Client: A phenylalanine on a target helix sits between the binder's strand and its first helix. The target is a glycosyltransferase from Bacillota, with this sequence: MDKLVAAIVVTYNRKNLLLENIECLKQQSESDKLDIIIIDNASTDGTESALQPYILDKSIIYINTGSNLGGAGGFNFGISYAAKNNINIYG

The starting design is a 93-residue minibinder: MSKSRRYIIAKYVPPDPENTSREDGLETIEVLTNWAKSQDFEPEVTEELLKLFEKYYKKFKEAKSKEELIKISEEFQEKFNKMQLEILKKILN

Folding the sequences together gives this model.
Amino acid sequence: MDKLVAAIVVTYNRKNLLLENIECLKQQSESDKLDIIIIDNASTDGTESALQPYILDKSIIYINTGSNLGGAGGFNFGISYAAKNNINIYG
Amino acid sequence: MSKSRRYIIAKYVPPDPENTSREDGLETIEVLTNWAKSQDFEPEVTEELLKLFEKYYKKFKEAKSKEELIKISEEFQEKFNKMQLEILKKILN
């Protein structure tokens, strides 16, 4: 089912700042209206481990790109993912 | 099969200082510019975003040191994310 908004957050090795951003987004949103999509450019600072509670309760969608694609690459990936989500769900 | 999302809000969490670069900054702003033009925001919102992107594109282009690039990246992140939060609040009420 489509949400009204997809929030794309691109991160690399900024665990604590990312956690702040996620909590801020959660405060703005009912879960029915917002997907929070984390594009992790292969952080090595414990980001994925710190995100486990959010992954497990499904309050975020977490994707590790496997390499540092930069801000441009991360946003391109996230925007494409959000755009294609409806096609995958429908089909 | 309808279009899924009308609004894609992008938040920028800058890379650590060792990975800050002029080219990543410029390329990121180019992607965000195309994104902003593709959104169905009110014209005033789109114009405000594009003005911010133009300002910081020039700053990244003209920066003379990595220290300046880091500062520019942090300033951009703060202003862009604040603006994105305000857009999100308007969309979600």

How do they meet?

Consultant: Binder residues 7 to 14 form a strand that pairs with the target's strand around Ala6 to Val10. The binder's first helix covers that phenylalanine, Phe75, and its third helix lies against target Val5 and Gln28. Every structure and binding effect here is a prediction, plausible perhaps, but never measured.

Client: What happens with binder Asp24 to Thr?

Consultant: The modelled interface deteriorates. Asp24 rests against target Gly70 and hydrogen-bonds to the Gly71 backbone, whereas Thr finds no lasting partner. The backbone bond from binder Val13 to target Val10 also goes. A carboxylate probably suits the free amides at the start of this target helix, and Asp stays.

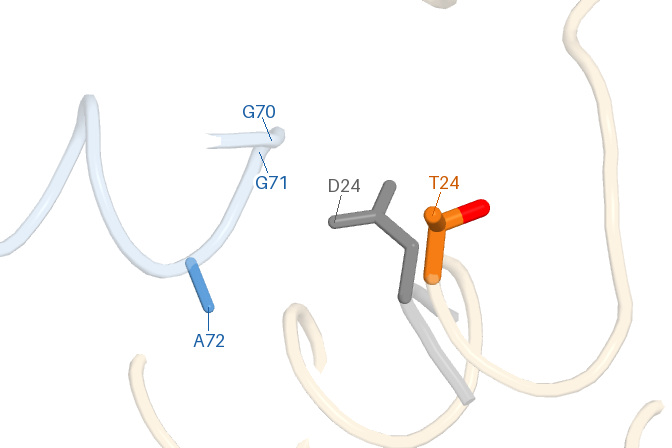
Asp24 to Thr, with the old side chain gray, the new one orange, and target Gly70, Gly71 and Ala72 blue. Throughout, dashed lines are the polar contacts of just the one model drawn; a bond that most other predictions lack is treated as absent in the text.

Client: And Lys89 to Glu?

Consultant: The modelled interface is about the same. Glu gives up the contact with target Gln28, which suggests that it contributes little. The starting sequence remains the working design.

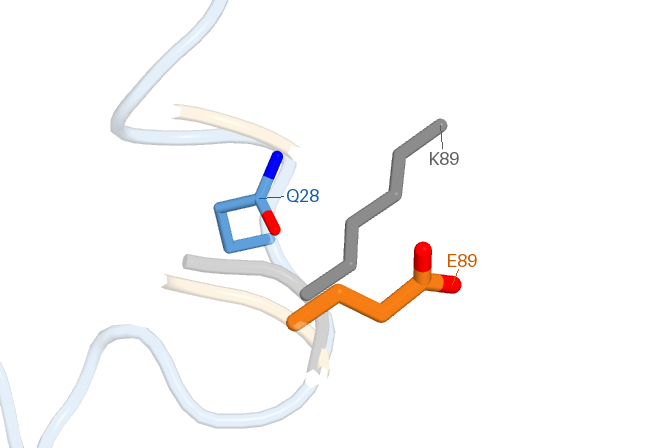
Lys89 to Glu beside target Gln28.

Client: What about Arg6 to Lys?

Consultant: This improves the modelled interface. Arg only grazes target Leu4, while Lys makes a backbone hydrogen bond with it, and binder Tyr7 and Ile9 gain contacts with target Val5 and Ala7. The benefit may come from longer strand pairing, since the charge is unchanged. Lys6 joins the working design.

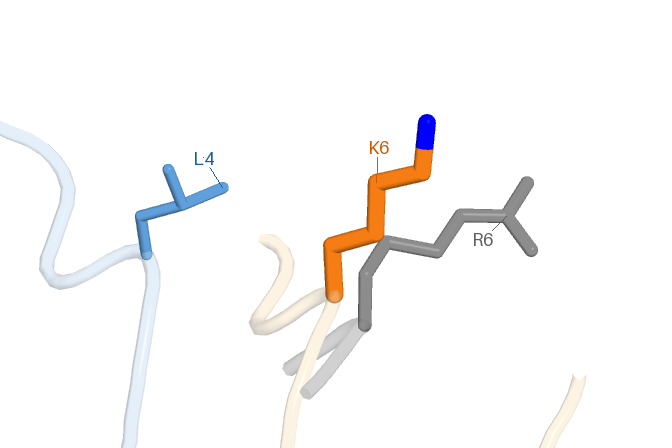
Arg6 to Lys beside target Leu4.

Client: Arg5 to Lys together with Lys11 to Phe?

Consultant: The modelled interface holds level. Position 5 loses its salt bridge to target Asp35. Phe11 keeps the backbone bond to target Ile8 and trades a hydrogen bond with Asn21 for contact with Val9. The effects may cancel or both be small, and neither mutation is kept.

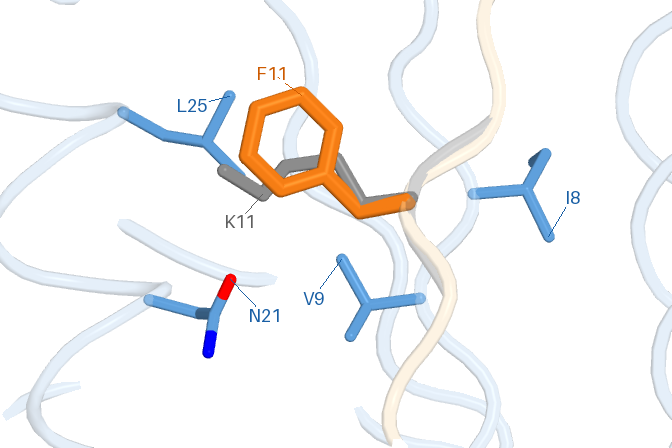
Lys11 to Phe among target Ile8, Val9, Asn21 and Leu25.

Client: How does a mutant with Asp16 to His, Asp24 to Ser, Thr28 to Leu and Leu92 to Asn fare?

Consultant: Its modelled interface deteriorates sharply. Ser24 and Leu28 lack the hydrogen bonds to the backbone of target Gly71 and Ala72, although Leu28 still touches Phe75. Asn92 lets go of target Ser29 and Lys33, while His16 settles against Arg14. Losing the polar grip on the helix is a plausible cause, but no single mutation can be blamed. All are dropped.

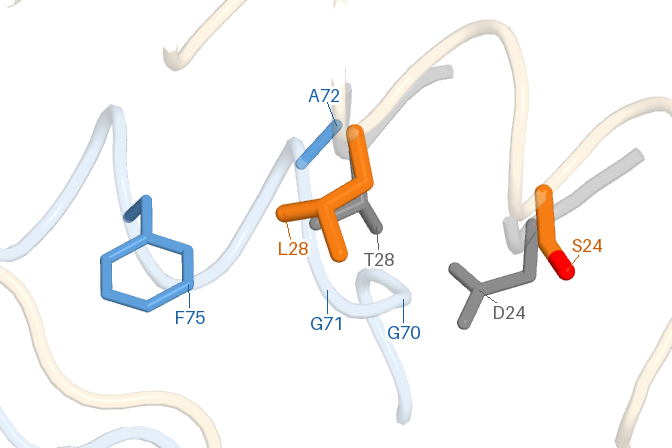
Thr28 to Leu and Asp24 to Ser near target Gly70, Gly71, Ala72 and Phe75.

Client: Asn19 to Val?

Consultant: There is no real change in the modelled interface. Either side chain leans on target Tyr12, so polarity seems unimportant here. Asn stays.

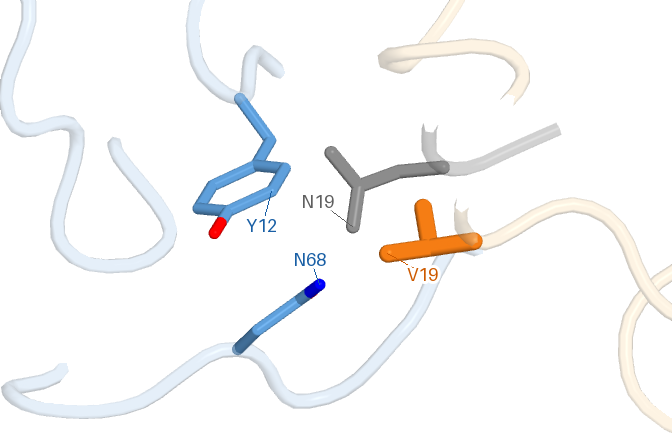
Asn19 to Val near target Tyr12 and Asn68.

Client: What does Met1 to Leu do?

Consultant: The modelled interface improves, though neither residue holds a contact with the target. Elsewhere, binder Ile8 shifts from target Ala83 to Ile79, and other contacts come and go without explaining the result. Leu1 is carried forward.

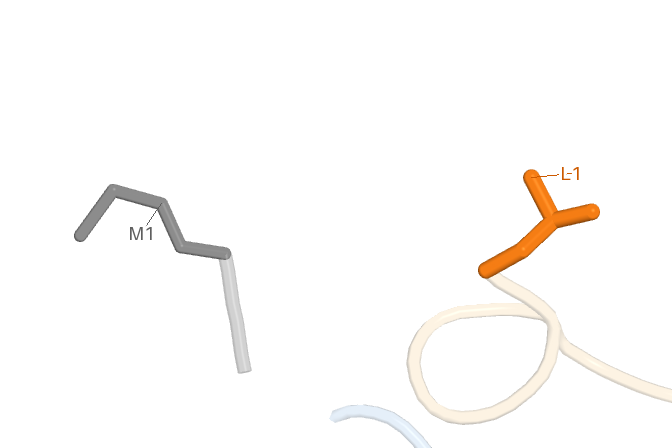
Met1 to Leu, with the old binder laid onto the new pose and no target residue near enough to draw.

Client: Pro14 to Trp with Asn19 to Asp?

Consultant: With this pair the modelled interface deteriorates. Trp14 keeps the backbone hydrogen bond to target Arg14 but loses proline's contact with Leu17, while Asp19 still meets target Tyr12. The binder strand gains contacts at positions 11 and 12 and loses some at 7 to 9. The bulky ring may unsettle it, but the new charge could also matter. Neither is kept.

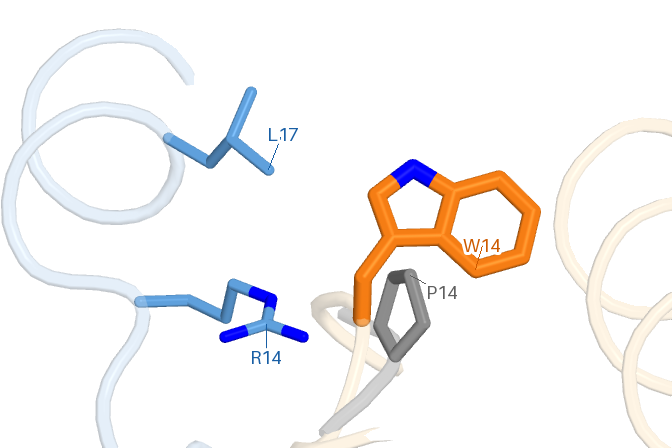
Pro14 to Trp beside target Arg14 and Leu17.

Client: What about Ala10 to Pro, Lys11 to Ile, Pro14 to Met and Pro15 to Asn?

Consultant: The modelled interface improves. Pro10 lies against target Phe75, as Ala did. Ile11 loses the hydrogen bond to target Asn21 but adds a backbone bond to Val10. Met14 leaves target Arg14 and Leu17 for Val10, Thr11, Tyr12 and Gly70, and Asn15 pairs with the target's Tyr12 backbone. Proline has no amide hydrogen to donate, so replacing it at 14 and 15 plausibly lets the pairing extend. All four enter the working design and share the credit.

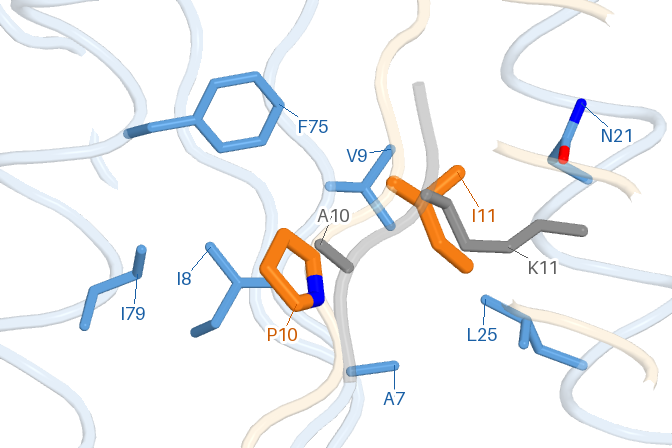
Lys11 to Ile and Ala10 to Pro near target Ile8, Val9, Asn21, Leu25 and Phe75.

Client: And Lys3 to Gln?

Consultant: That leaves the modelled interface much as it was. Lys has no stable partner and Gln merely brushes target Asp2, so the position looks peripheral. Lys stays.

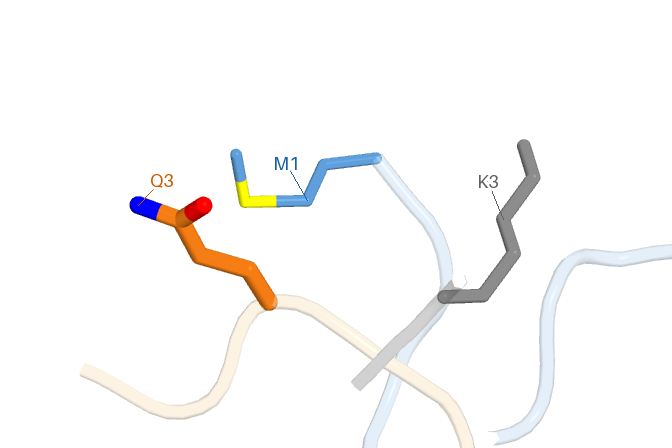
Lys3 to Gln near target Met1, with the old binder laid onto the new pose.

Client: Met14 to Asn?

Consultant: The modelled interface holds steady. Asn sheds methionine's packing and only skims target Tyr12 and Arg14, while the binder's own Tyr12 gains a hydrogen bond to target Gly71. Methionine's packing therefore seems dispensable, although Met remains in the working design.

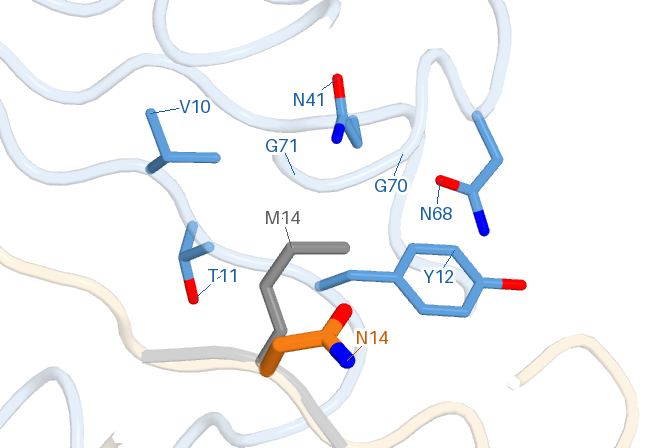
Met14 to Asn near target Val10, Thr11, Tyr12 and Gly70.

Client: What comes of Leu92 to Phe?

Consultant: Little changes for the modelled interface overall. Leu touches target Ser29 and Lys33, and Phe spreads across Leu4, Val5, Gln28, Glu30, Lys33 and Leu34. A wider footprint need not mean stronger predicted binding, and Leu is retained.

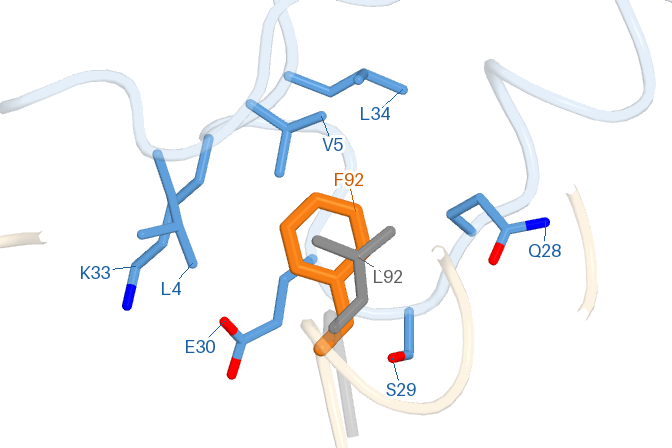
Leu92 to Phe among target Leu4, Val5, Gln28, Lys33 and Leu34.

Client: Lys6 to Met, Ile9 to Thr, Leu88 to Tyr and Leu92 to Trp?

Consultant: The modelled interface deteriorates severely. Met6 loses the backbone bond to target Leu4, and Thr9 loses those to target Ala6 and Ile8. Tyr88 and Trp92 both touch target Val5, reaching Leu25 and Gln28 respectively. Broken strand pairing is the likely trouble, whether from the mutations at 6 and 9 or from crowding by the large rings. The mutant is discarded.

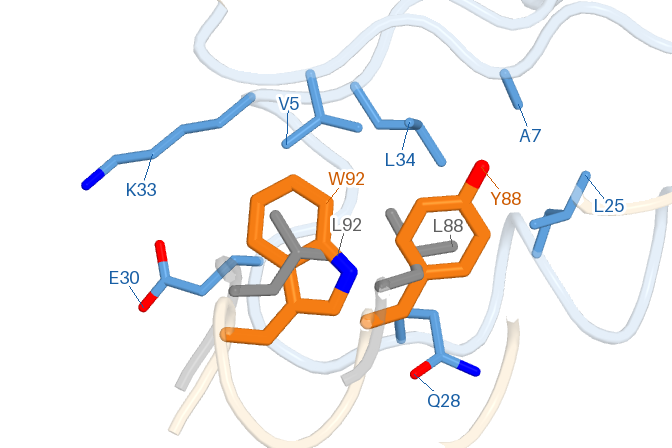
Leu92 to Trp and Leu88 to Tyr near target Val5, Leu25, Gln28 and Lys33.

Client: How about Arg5 to Leu with Leu32 to Met?

Consultant: Here the modelled interface deteriorates. Leu5 lies along target Lys3 to Ala6 but cannot make arginine's salt bridge to Asp35 or its hydrogen bond to Ala82. Met32 meets target Phe75, as Leu did. The earlier Lys5 mutant lost those polar bonds without harm, so the cause may instead be the missing positive charge or a more flexible side chain on Phe75. Both mutations are dropped.

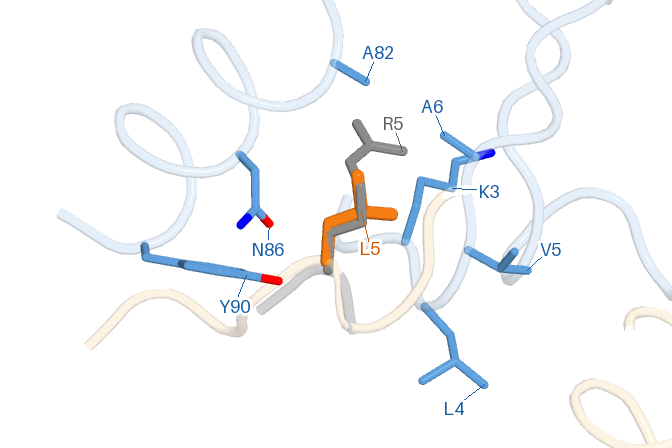
Arg5 to Leu near target Lys3 to Ala6, Ala82 and Asn86.

Client: Lys6 to Arg, Tyr7 to Met, Asp24 to Asn and Leu92 to Phe?

Consultant: On balance, the modelled interface is unchanged. Arg6 takes over the salt bridge to target Asp35 from binder Arg5 but loses its backbone bond to Leu4. Met7 preserves the strand pairing, Asn24 loses hold of target Gly70 to Ala72, and Phe92 spreads out again. Gains may offset a cost at 24, though this mutant cannot separate them. None is adopted.

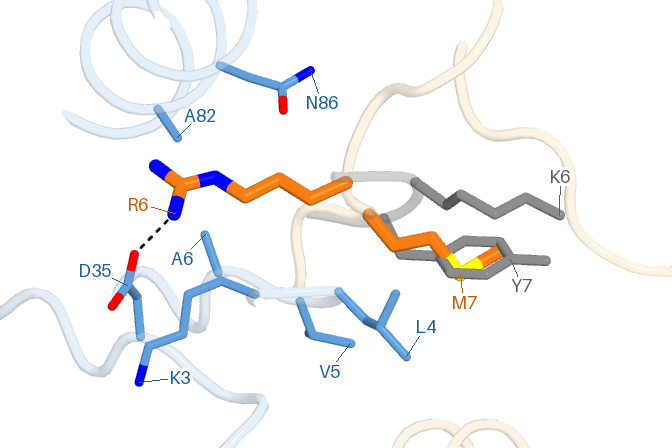
Lys6 to Arg and Tyr7 to Met near target Leu4, Val5, Ala6 and Asp35.

Client: And binder Tyr12 to Phe?

Consultant: The modelled interface neither gains nor suffers appreciably. The ring stays against target Phe75, while its Gly71 contact and the backbone bond from binder Asn15 to target Tyr12 disappear. The hydroxyl appears optional, but Tyr stays.

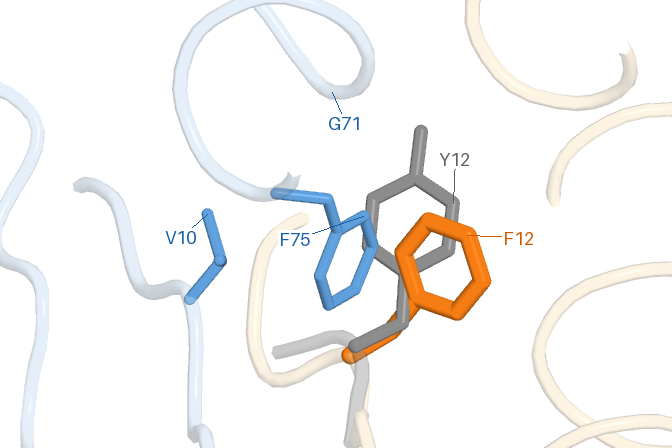
Binder Tyr12 to Phe near target Val10, Gly71 and Phe75.

Client: What about Val13 to Leu with Trp35 to Val?

Consultant: Together they improve the modelled interface. Leu13 keeps valine's backbone bonds and its contacts with target Val9, Arg14, Leu17 and Leu18, and adds packing against Thr11 and Asn21. Val35 still reaches target Ile79, and the Asp35 salt bridge passes from binder Arg5 to Lys6, which loses its backbone bond to Leu4. Leucine may fill the space between target strand and helix more fully, but neither mutation appears alone. Both are kept.

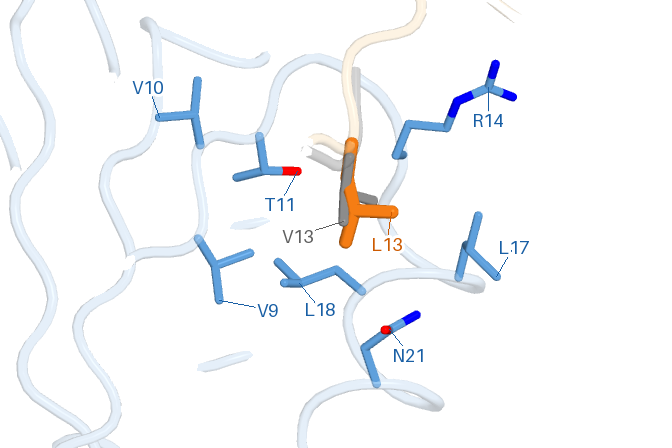
Val13 to Leu among target Val9, Thr11, Arg14, Leu17, Leu18 and Asn21.

Client: Which design is best overall?

Consultant: The one carrying Met1 to Leu, Arg6 to Lys, Ala10 to Pro, Lys11 to Ile, Val13 to Leu, Pro14 to Met, Pro15 to Asn and Trp35 to Val. Its modelled interface improves greatly on the start and is predicted with confidence. Its sequence is: LSKSRKYIIPIYLMNDPENTSREDGLETIEVLTNVAKSQDFEPEVTEELLKLFEKYYKKFKEAKSKEELIKISEEFQEKFNKMQLEILKKILN

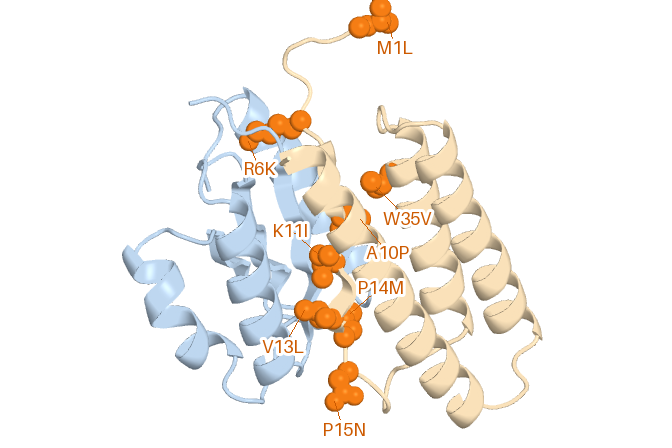
The final complex, with the target pale blue, the binder pale orange and side chains that differ from the start as orange spheres.

Client: So what does this target want from a binder?

Consultant: The predictions favor a long paired strand, with binder positions 7, 9, 11, 13 and 15 bonding to the target backbone from Leu4 to Tyr12. They favor aliphatic side chains at 9, 11 and 13, facing target Val5, Val9 and the helix around Leu17, and a residue at 15 that can donate a backbone hydrogen bond.

Around target Phe75, the favored design places Pro10, an aromatic ring at 12 and Leu32, while Asp24 and Thr28 hydrogen-bond to the backbone of target Gly71 and Ala72. A positive side chain at 5 or 6 meets target Asp35, and Val at binder position 35 suffices for target Ile79. Leucines at 88 and 92 cover the patch around target Val5 and Gln28, where larger rings bring no predicted gain.

The predictions discourage giving up Asp24, and combinations that trade hydrogen bonds to the target backbone for hydrophobic bulk.